Designing a nanobody against a four helix bundle protein

The surface this nanobody covers is mostly helical, with leucines and alanines lying among charged side chains, next to a loop containing proline and glycine. It belongs to a four helix bundle protein from Pseudomonadota.

Target sequence: MSGFGNYARRAKEIEREIFLRGLALGVDWDDPIRLRALARHALSCKPGCVDSLFRSALSEDKLTAELFALSELMLHTMRQSAQIDVNTSAGKTWKAFGRALYQEAELLAQSKG

Starting nanobody: EVQLVESGGRLVRTGGSLRLSCAASGDIFSIVVLGWFRQAPGKEREVVAEINRTVDSSWHADFVKGRFTISRDNAKNTVYLQMNSLKPEDTAVYYCAAYLSFRSGGGFEHWGQGTQVTVSS

Here is the predicted structure of the unmutated complex.
């Protein structure tokens, strides 16, 4: 599928958006244990859970909703890049959180069995 | 299940404008990203633009930047593609597609039937 465009630029844009929201929520982007927990929470969010968080009066819930939605977008982008064998040039946060997302996605897929 | 219906494709002259619509129904809360794809005769399907359903985040392929703009109206569960400065090479069937959340299976597995855009000289 050659129609999937410039994944390197997309990865950098997604990384920036995720990084900024994580900073606002106090995420330690250098702590792989915390990144695994974040990835697990984002991928375990039921359909509609993001929408419920957006409706909350709490600003932290709205940021969490955005971060969860962006985490799903990041996983989508990583999978499309891998499918067409394109190296992304996104930075340290992308590599660390991407690893956490892949690891947790694999574990969650096994438990669905 | 998610259902997607495209509309708005027609014949337009070079330099013209056109807006495509994609109405989503069914399990819309499972949708993470909606995208526009196109396929010209004898060519591979290619992504044109994507928009996140909930976050203000969109992306456009380099070959349409400055000419096409993706947008959404969540009250109507509808995504749009505004196409300006149309060229004959934009002639294609345009498809709307939905990427579902990981818990809903993931992937671009839900596609509309397509709407034909033809750009004449």
């Amino acid at each position: 599928m050659s129609g999937f465009g410039n994944y390197a630029r997309r990865a950098k844009e997604i990384e920036r958006e995720i990084f900024l929201r994580g900073l606002a929520l106090g995420v330690d982007w250098d702590d792989p244990i915390r990144l695994r927990a974040l990835a697990r929470h984002a991928l375990s969010c039921k359909p509609g859970c993001v929408d419920s968080l957006f409706r909350s009066a709490l600003s932290e819930d709205k940021l969490t909703a955005e971060l969860f939605a962006l985490s799903e977008l990041m996983l989508h982008t990583m999978r499309q890049s891998a499918q067409i064998d394109v190296n992304t040039s996104a930075g340290k946060t992308w590599k660390a959180f991407g690893r956490a997302l892949y690891q947790e996605a694999e574990l969650l897929a096994q438990s669905k069995g | 299940e998610v259902q997607l219906v495209e509309s708005g494709g027609r014949l337009v002259r070079t330099g013209g404008s056109l807006r495509l619509s994609c109405a989503a129904s069914g399990d819309i809360f499972s949708i993470v990203v909606l995208g526009w794809f196109r396929q010209a005769p004898g060519k591979e399907r290619e992504v044109v633009a994507e928009i996140n359903r909930t976050v203000d985040s969109s992306w456009h392929a380099d070959f349409v930047k400055g000419r096409f703009t993706i947008s959404r109206d969540n009250a109507k569960n509808t995504v749009y593609l505004q196409m300006n400065s149309l060229k004959p090479e934009d002639t294609a069937v345009y498809y709307c597609a939905a990427y579902l959340s990981f818990r809903s299976g993931g992937g671009f597995e839900h596609w509309g039937q397509g709407t034909q855009v033809t750009v004449s000289s």

All structures and outcomes here are computed, with verdicts resting on predicted interface scores and not on measured affinities. Residues are numbered sequentially along each chain, not by an antibody scheme. Every mutation is in the binder, and each mutant is built from and compared with the best design so far, called the reference.

1. Phe29 in CDR1 rests against the target's Pro47, Gly48 and Asp51. What does Phe29Asp do? The mutant is predicted to bind more weakly, and the starting design remains the reference. No reliable pose emerges, but a small acid probably covers the loop poorly and may be repelled by Asp51.

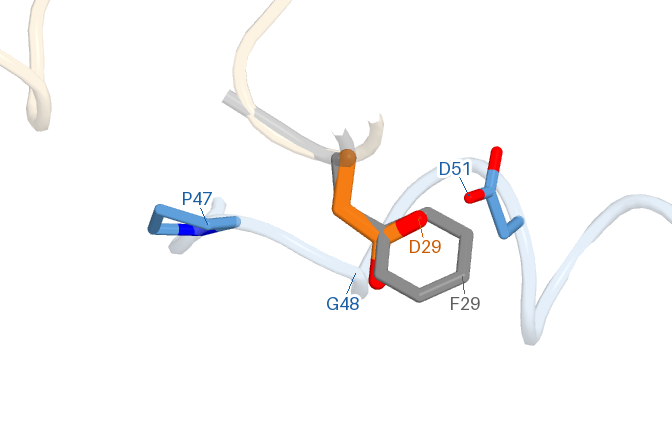
Phe29Asp, with the old side chain gray, the new one orange, and target Pro47, Gly48 and Asp51 blue. In every panel, a dashed line is a polar contact in that particular model; the text follows the consensus of the predictions, so the two can differ.

2. Val32 in CDR1 lies against target Glu72, while Ser57 in CDR2 grazes target Leu73. How does Val32Ile/Ser57Leu fare? It is superior by the score and becomes the reference. Ile32 stays on Glu72, and Leu57 reaches target Glu17. Binder Trp59 gains contact with target Ile14 and a hydrogen bond to Glu13. The larger side chains may fill the interface better, though neither can be credited alone.

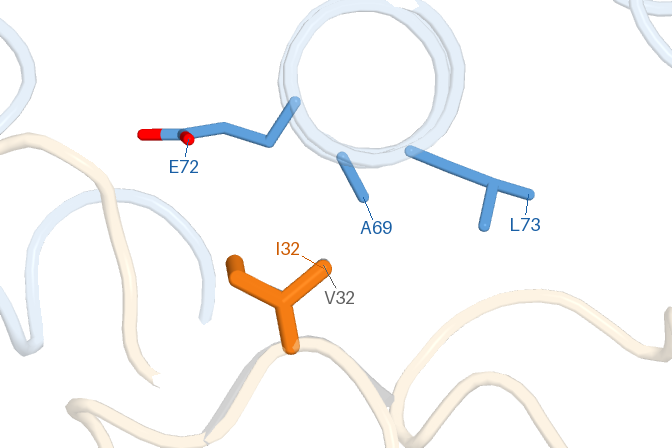
Val32Ile beside target Ala69, Glu72 and Leu73.

3. Phe108 in CDR3 leans on target His76. What happens when Phe108Ile removes its ring? Predicted binding is tighter, so the mutation is carried forward. Ile108 has no steady target contact, while binder Ile32 now meets His76 and binder Glu50 loses its hydrogen bond to it. These contacts do not readily explain the gain.

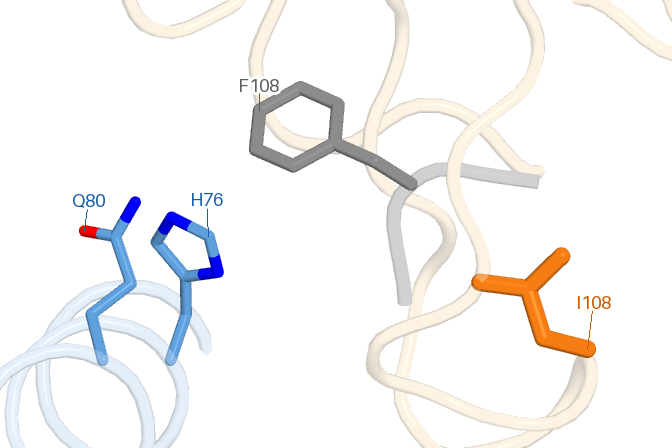
Phe108Ile with target His76 and Gln80.

4. Phe102 in CDR3 sits among the target's Leu43, Leu75, Ala105 and Leu108, its backbone hydrogen bonded to Glu72. What comes of adding a hydroxyl through Phe102Tyr? The result is inferior by the score. Tyr102 reaches target Arg79 and hydrogen bonds to the Ala105 backbone, but loses Leu43 and the bond to Glu72. The hydroxyl may unseat the ring in this nonpolar pocket.

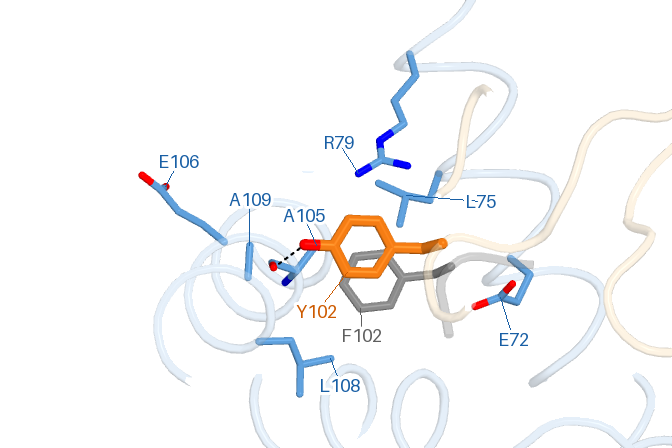
Phe102Tyr among target Glu72, Leu75, Arg79, Ala105 and Leu108.

5. Binder Phe29 covers the target's Pro47 loop, and Asn52 in CDR2 only brushes target Ala69 and Leu73. Where does Phe29Ser/Asn52Phe land? It is predicted to bind far more weakly. The pose shifts, with Phe52 settling on target Ala69, Leu70 and Leu73 while Ser29 scarcely reaches the loop. Losing the ring at 29 is a plausible cause, as in the first mutant, though Phe52 may contribute.

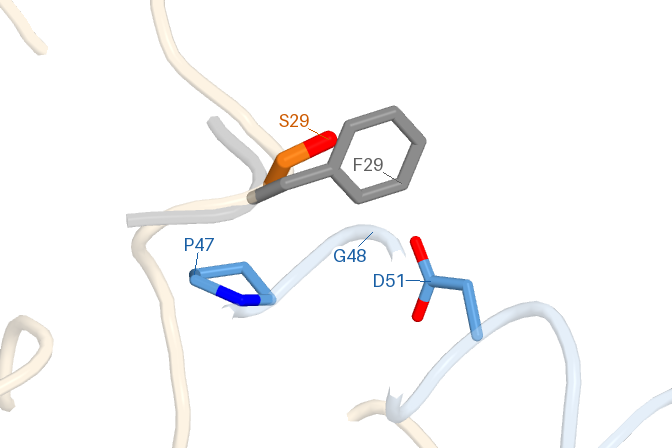
Phe29Ser facing target Pro47, Gly48 and Asp51.

6. Val33 in CDR1 lightly touches target Leu73 and His76, and Tyr99 in CDR3 rests on His76 and hydrogen bonds to target Gln80. What follows from Val33Leu/Tyr99Leu? The score rates it inferior. In a shifted pose, both leucines reach target Phe4, but the Gln80 bond disappears and binder Phe102 leaves target Ala105. The new contacts may not repay that disturbance.

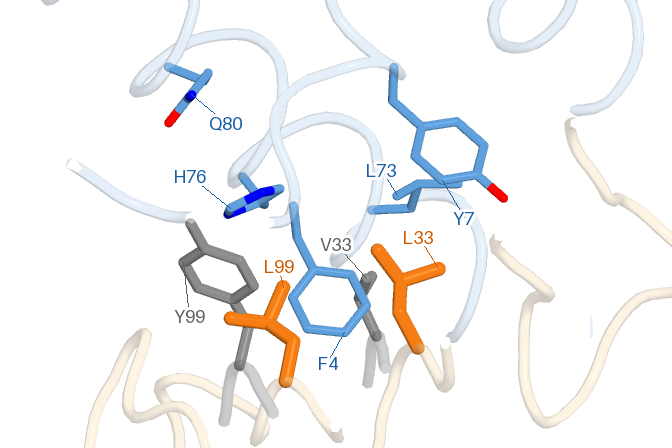
Val33Leu/Tyr99Leu with target Phe4, Leu73, His76 and Gln80.

7. In CDR1, Ser30 skims target Pro47 and Ile32 contacts target Glu72 and His76. Does Ser30Tyr/Ile32Lys help or hurt? Weaker binding is predicted. Tyr30 lies against Pro47, but Lys32 loses His76 and touches Glu72 without forming a salt bridge. An unpaired charge could be the cost, although the two mutations are not separated.

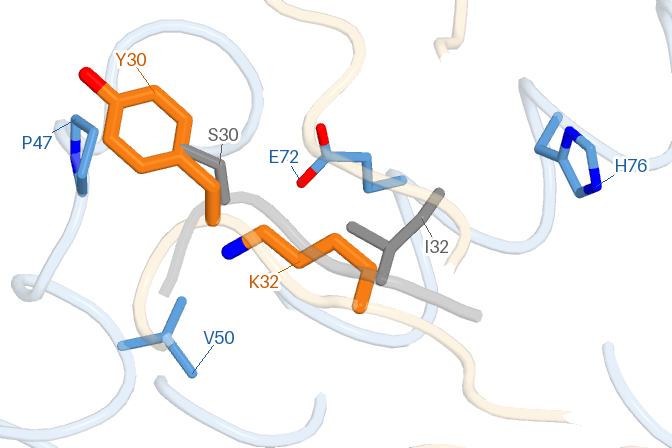
Ser30Tyr/Ile32Lys near target Pro47, Val50, Glu72 and His76.

8. In CDR2, Thr54 grazes the target's Val50, Asp51, Phe54 and Ala69, while Trp59 spans target Arg10, Ile14 and Leu73 and hydrogen bonds to Glu13. What should we expect of Thr54Phe/Trp59Glu? This mutant is inferior by the score. The new phenylalanine engages the residues that threonine grazed. Glu59 forms a salt bridge with target Arg9, but gives up Ile14 and Leu73 and sits near Glu13, where repulsion may offset the gains.

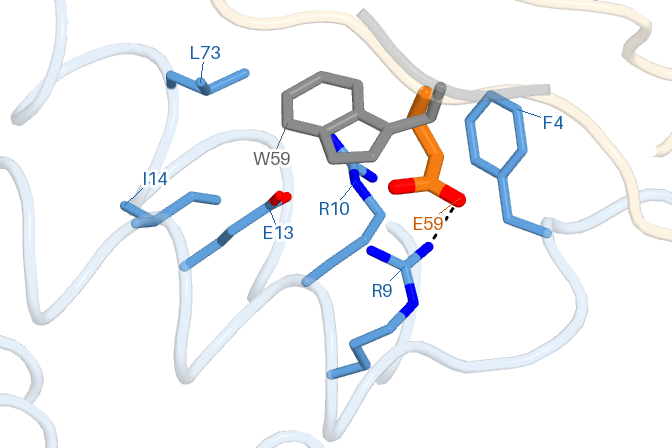
Trp59Glu with target Arg9, Arg10, Glu13, Ile14 and Leu73.

9. Val55 in CDR2 nestles against target Glu66 and Leu70. What is the effect of Val55Glu? The mutant is predicted to bind far more weakly. Glu55 keeps no steady contact with the target. The site probably prefers a nonpolar side chain, and an acid would also face the like charge of Glu66.

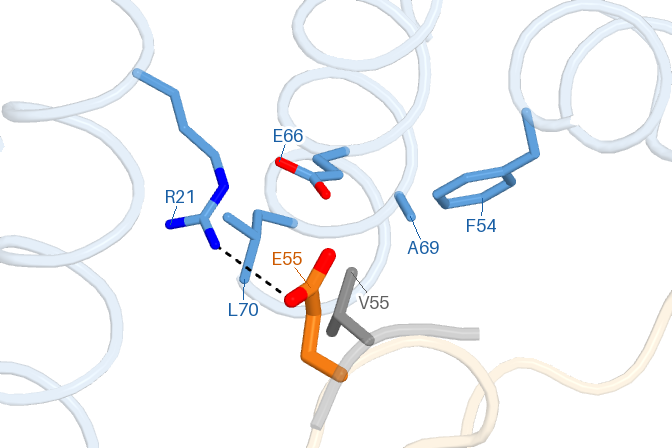
Val55Glu beside target Glu66, Ala69 and Leu70.

10. Binder Val33 makes only glancing contact with target Leu73 and His76, as binder Leu57 now does with target Ile14, Glu17, Leu70 and Leu73. How does Val33Ile/Leu57Thr compare? It is far inferior by the score. No trustworthy pose is found, so contacts cannot explain the drop or assign it to either mutation.

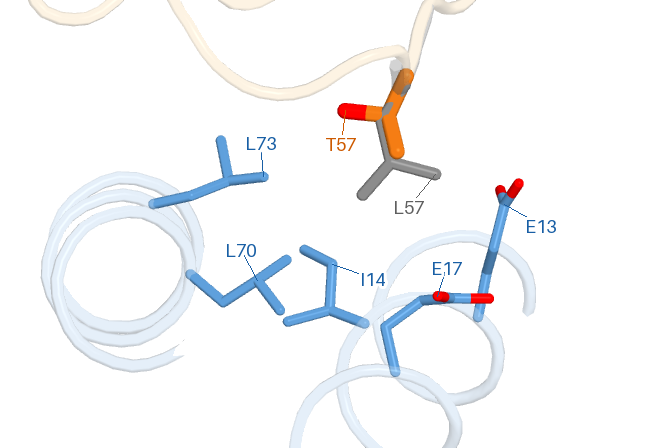
Leu57Thr, laid onto the earlier design's pose, with target Ile14, Glu17, Leu70 and Leu73.

11. Binder Trp59 lies across target Arg10, Ile14 and Leu73 and hydrogen bonds to Glu13. What if Trp59Tyr swaps one aromatic for another? Predicted binding is essentially unchanged, and the reference keeps tryptophan. Tyr59 retains only Arg10, while binder Thr54 gains target Phe54 and Ala69. Either those gains compensate, or the tryptophan's extra contacts may be worth little.

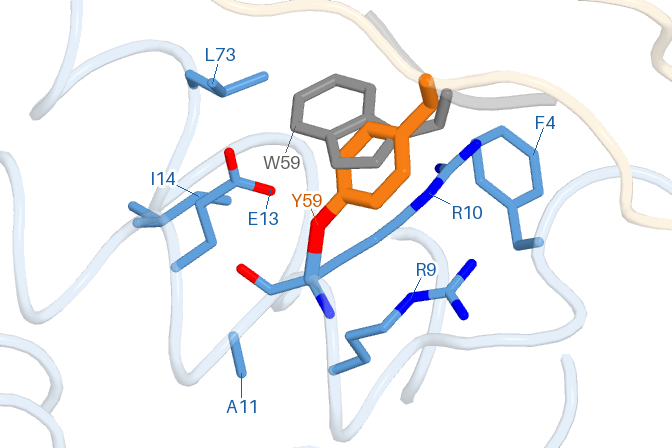
Trp59Tyr near target Arg10, Glu13, Ile14 and Leu73.

12. Asn52 in CDR2 just reaches target Ala69 and Leu73, and Ser101 in CDR3 brushes target Pro47 and Glu72. What does Asn52Trp/Ser101Asp bring? Far weaker binding is predicted, and the complex cannot be placed with confidence. Crowding by tryptophan and repulsion between Asp101 and Glu72 are both possible causes.

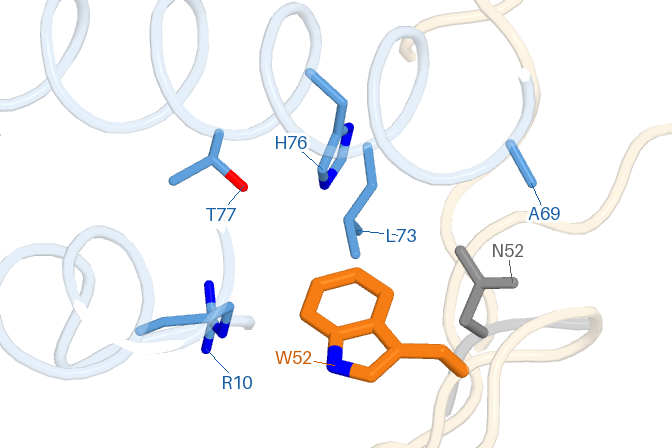
Asn52Trp with target Arg10, Ala69, Leu73 and His76.

13. Binder Ile32 touches target Glu72 and His76, and binder Phe102 occupies the pocket bordered by target Leu43. How does Ile32Leu/Phe102Tyr turn out? By the score, it is inferior to the reference. Leu32 adds target Leu73, and Tyr102 keeps the backbone bond to Glu72 this time, yet again loses Leu43. That shared loss suggests tyrosine fits the pocket less well than phenylalanine.

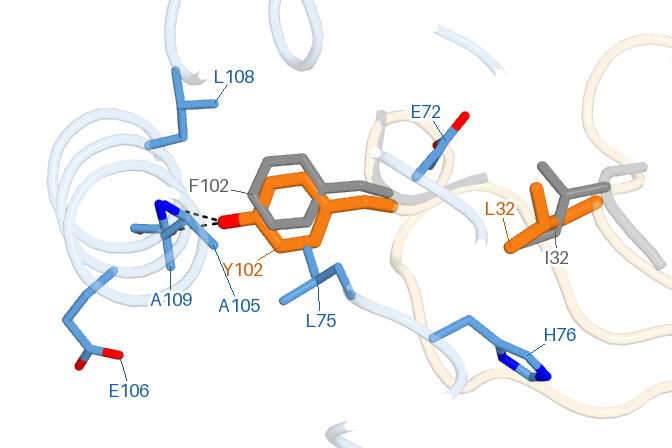
Ile32Leu/Phe102Tyr among target Glu72, Leu75, His76, Ala105 and Leu108.

14. Binder Val55 meets target Glu66 and Leu70, while Arg103 in CDR3 runs along target Leu43, Ser44 and Lys46. Which way does Val55Ile/Arg103Leu go? It is predicted to bind more tightly and becomes the reference. Ile55 adds target Ala69, and Leu103 keeps the arginine's neighbours. Fuller nonpolar contact at 55 and removal of a positive charge near Lys46 could each help, but their shares are unknown.

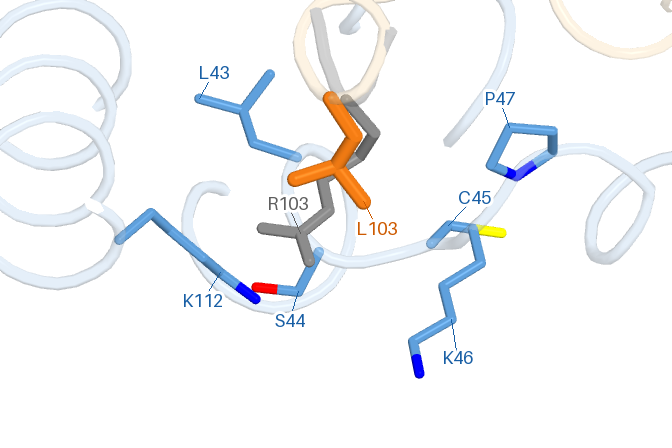
Arg103Leu beside target Leu43, Ser44, Lys46 and Lys112.

15. In CDR3, Tyr99 lies against target His76 and Gln80, and Ser104 skims target Pro47. What results from Tyr99Asn/Ser104Ile? The mutant is inferior by the score. Asn99 keeps His76 but loses Gln80, Ile104 still hardly reaches Pro47, and binder Phe29 slips off that proline. As with leucine at 99, a shorter side chain may fail to span the site, though neither replacement is tested alone.

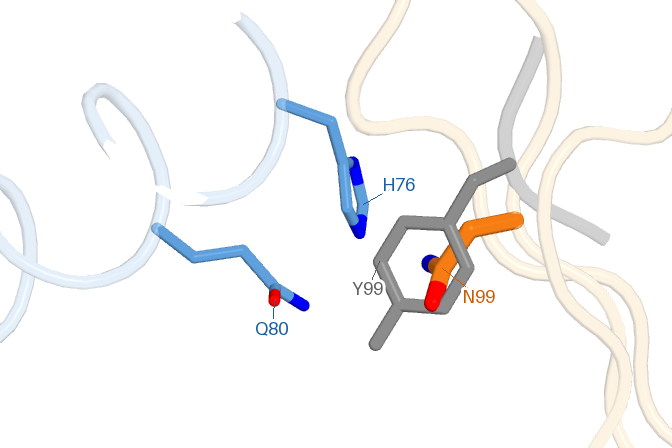
Tyr99Asn facing target His76 and Gln80.

16. Binder Ile55 contacts target Glu66, Ala69 and Leu70, and binder Trp59 covers target Phe4, Arg10, Ile14 and Leu73 while bonding to Glu13. What about Ile55Lys/Trp59Tyr? It is predicted to bind far more weakly, with no dependable pose. Since Trp59Tyr alone changes little in an earlier reference, lysine is the likelier cause, suggesting that position 55 tolerates neither charge.

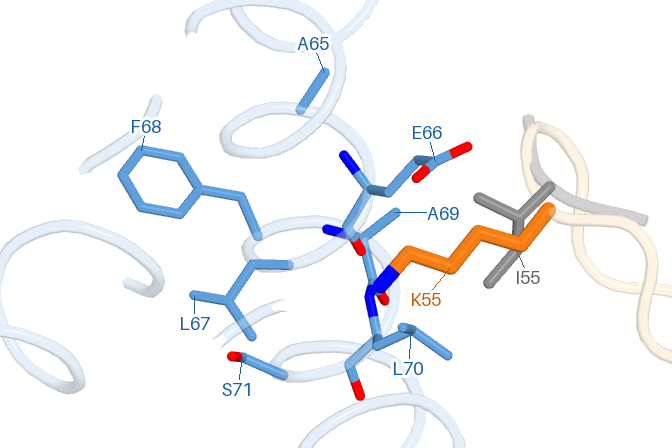
Ile55Lys, laid onto the earlier design's pose, with target Glu66, Ala69 and Leu70.

The best design is mutant 14, which carries Val32Ile/Val55Ile/Ser57Leu/Arg103Leu/Phe108Ile. It is far superior to the start by the score, and its interface is predicted with confidence.

Final sequence: EVQLVESGGRLVRTGGSLRLSCAASGDIFSIIVLGWFRQAPGKEREVVAEINRTIDLSWHADFVKGRFTISRDNAKNTVYLQMNSLKPEDTAVYYCAAYLSFLSGGGIEHWGQGTQVTVSS

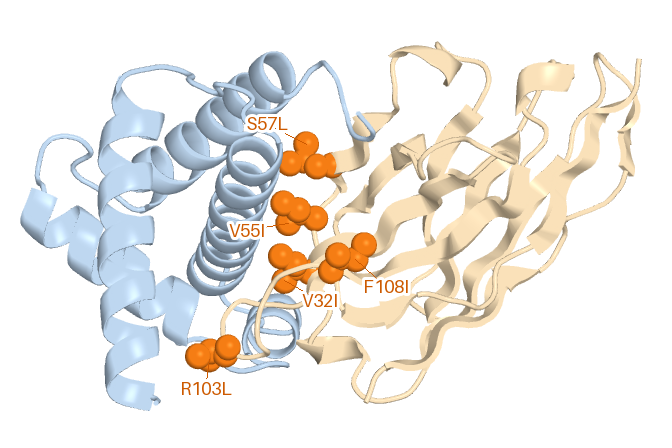
The whole final complex, with the target pale blue, the binder pale orange and side chains that differ from the start as orange spheres.

So what does this target want from a binder? The predictions favor phenylalanine at 29 over the target's Pro47 loop, phenylalanine at 102 in its leucine-lined pocket, and a branched nonpolar residue at 55 against its Leu70. They also support tyrosine at 99 across target His76 and Gln80, and either tryptophan or tyrosine at 59. Aliphatic side chains suit binder positions 32, 57, 103 and 108, although only the gain at 108 is isolated. Binder Glu50 and Arg53, never mutated, form salt bridges with target Arg10 and Asp51, respectively.

The predictions disfavor small polar residues at 29, tyrosine at 102 and, less certainly, large rings at 52. Every mutant that introduces a charge is inferior by the score, far so at 55. Despite its many charged residues, this surface appears to reward modest nonpolar changes around the aromatic anchors already in place.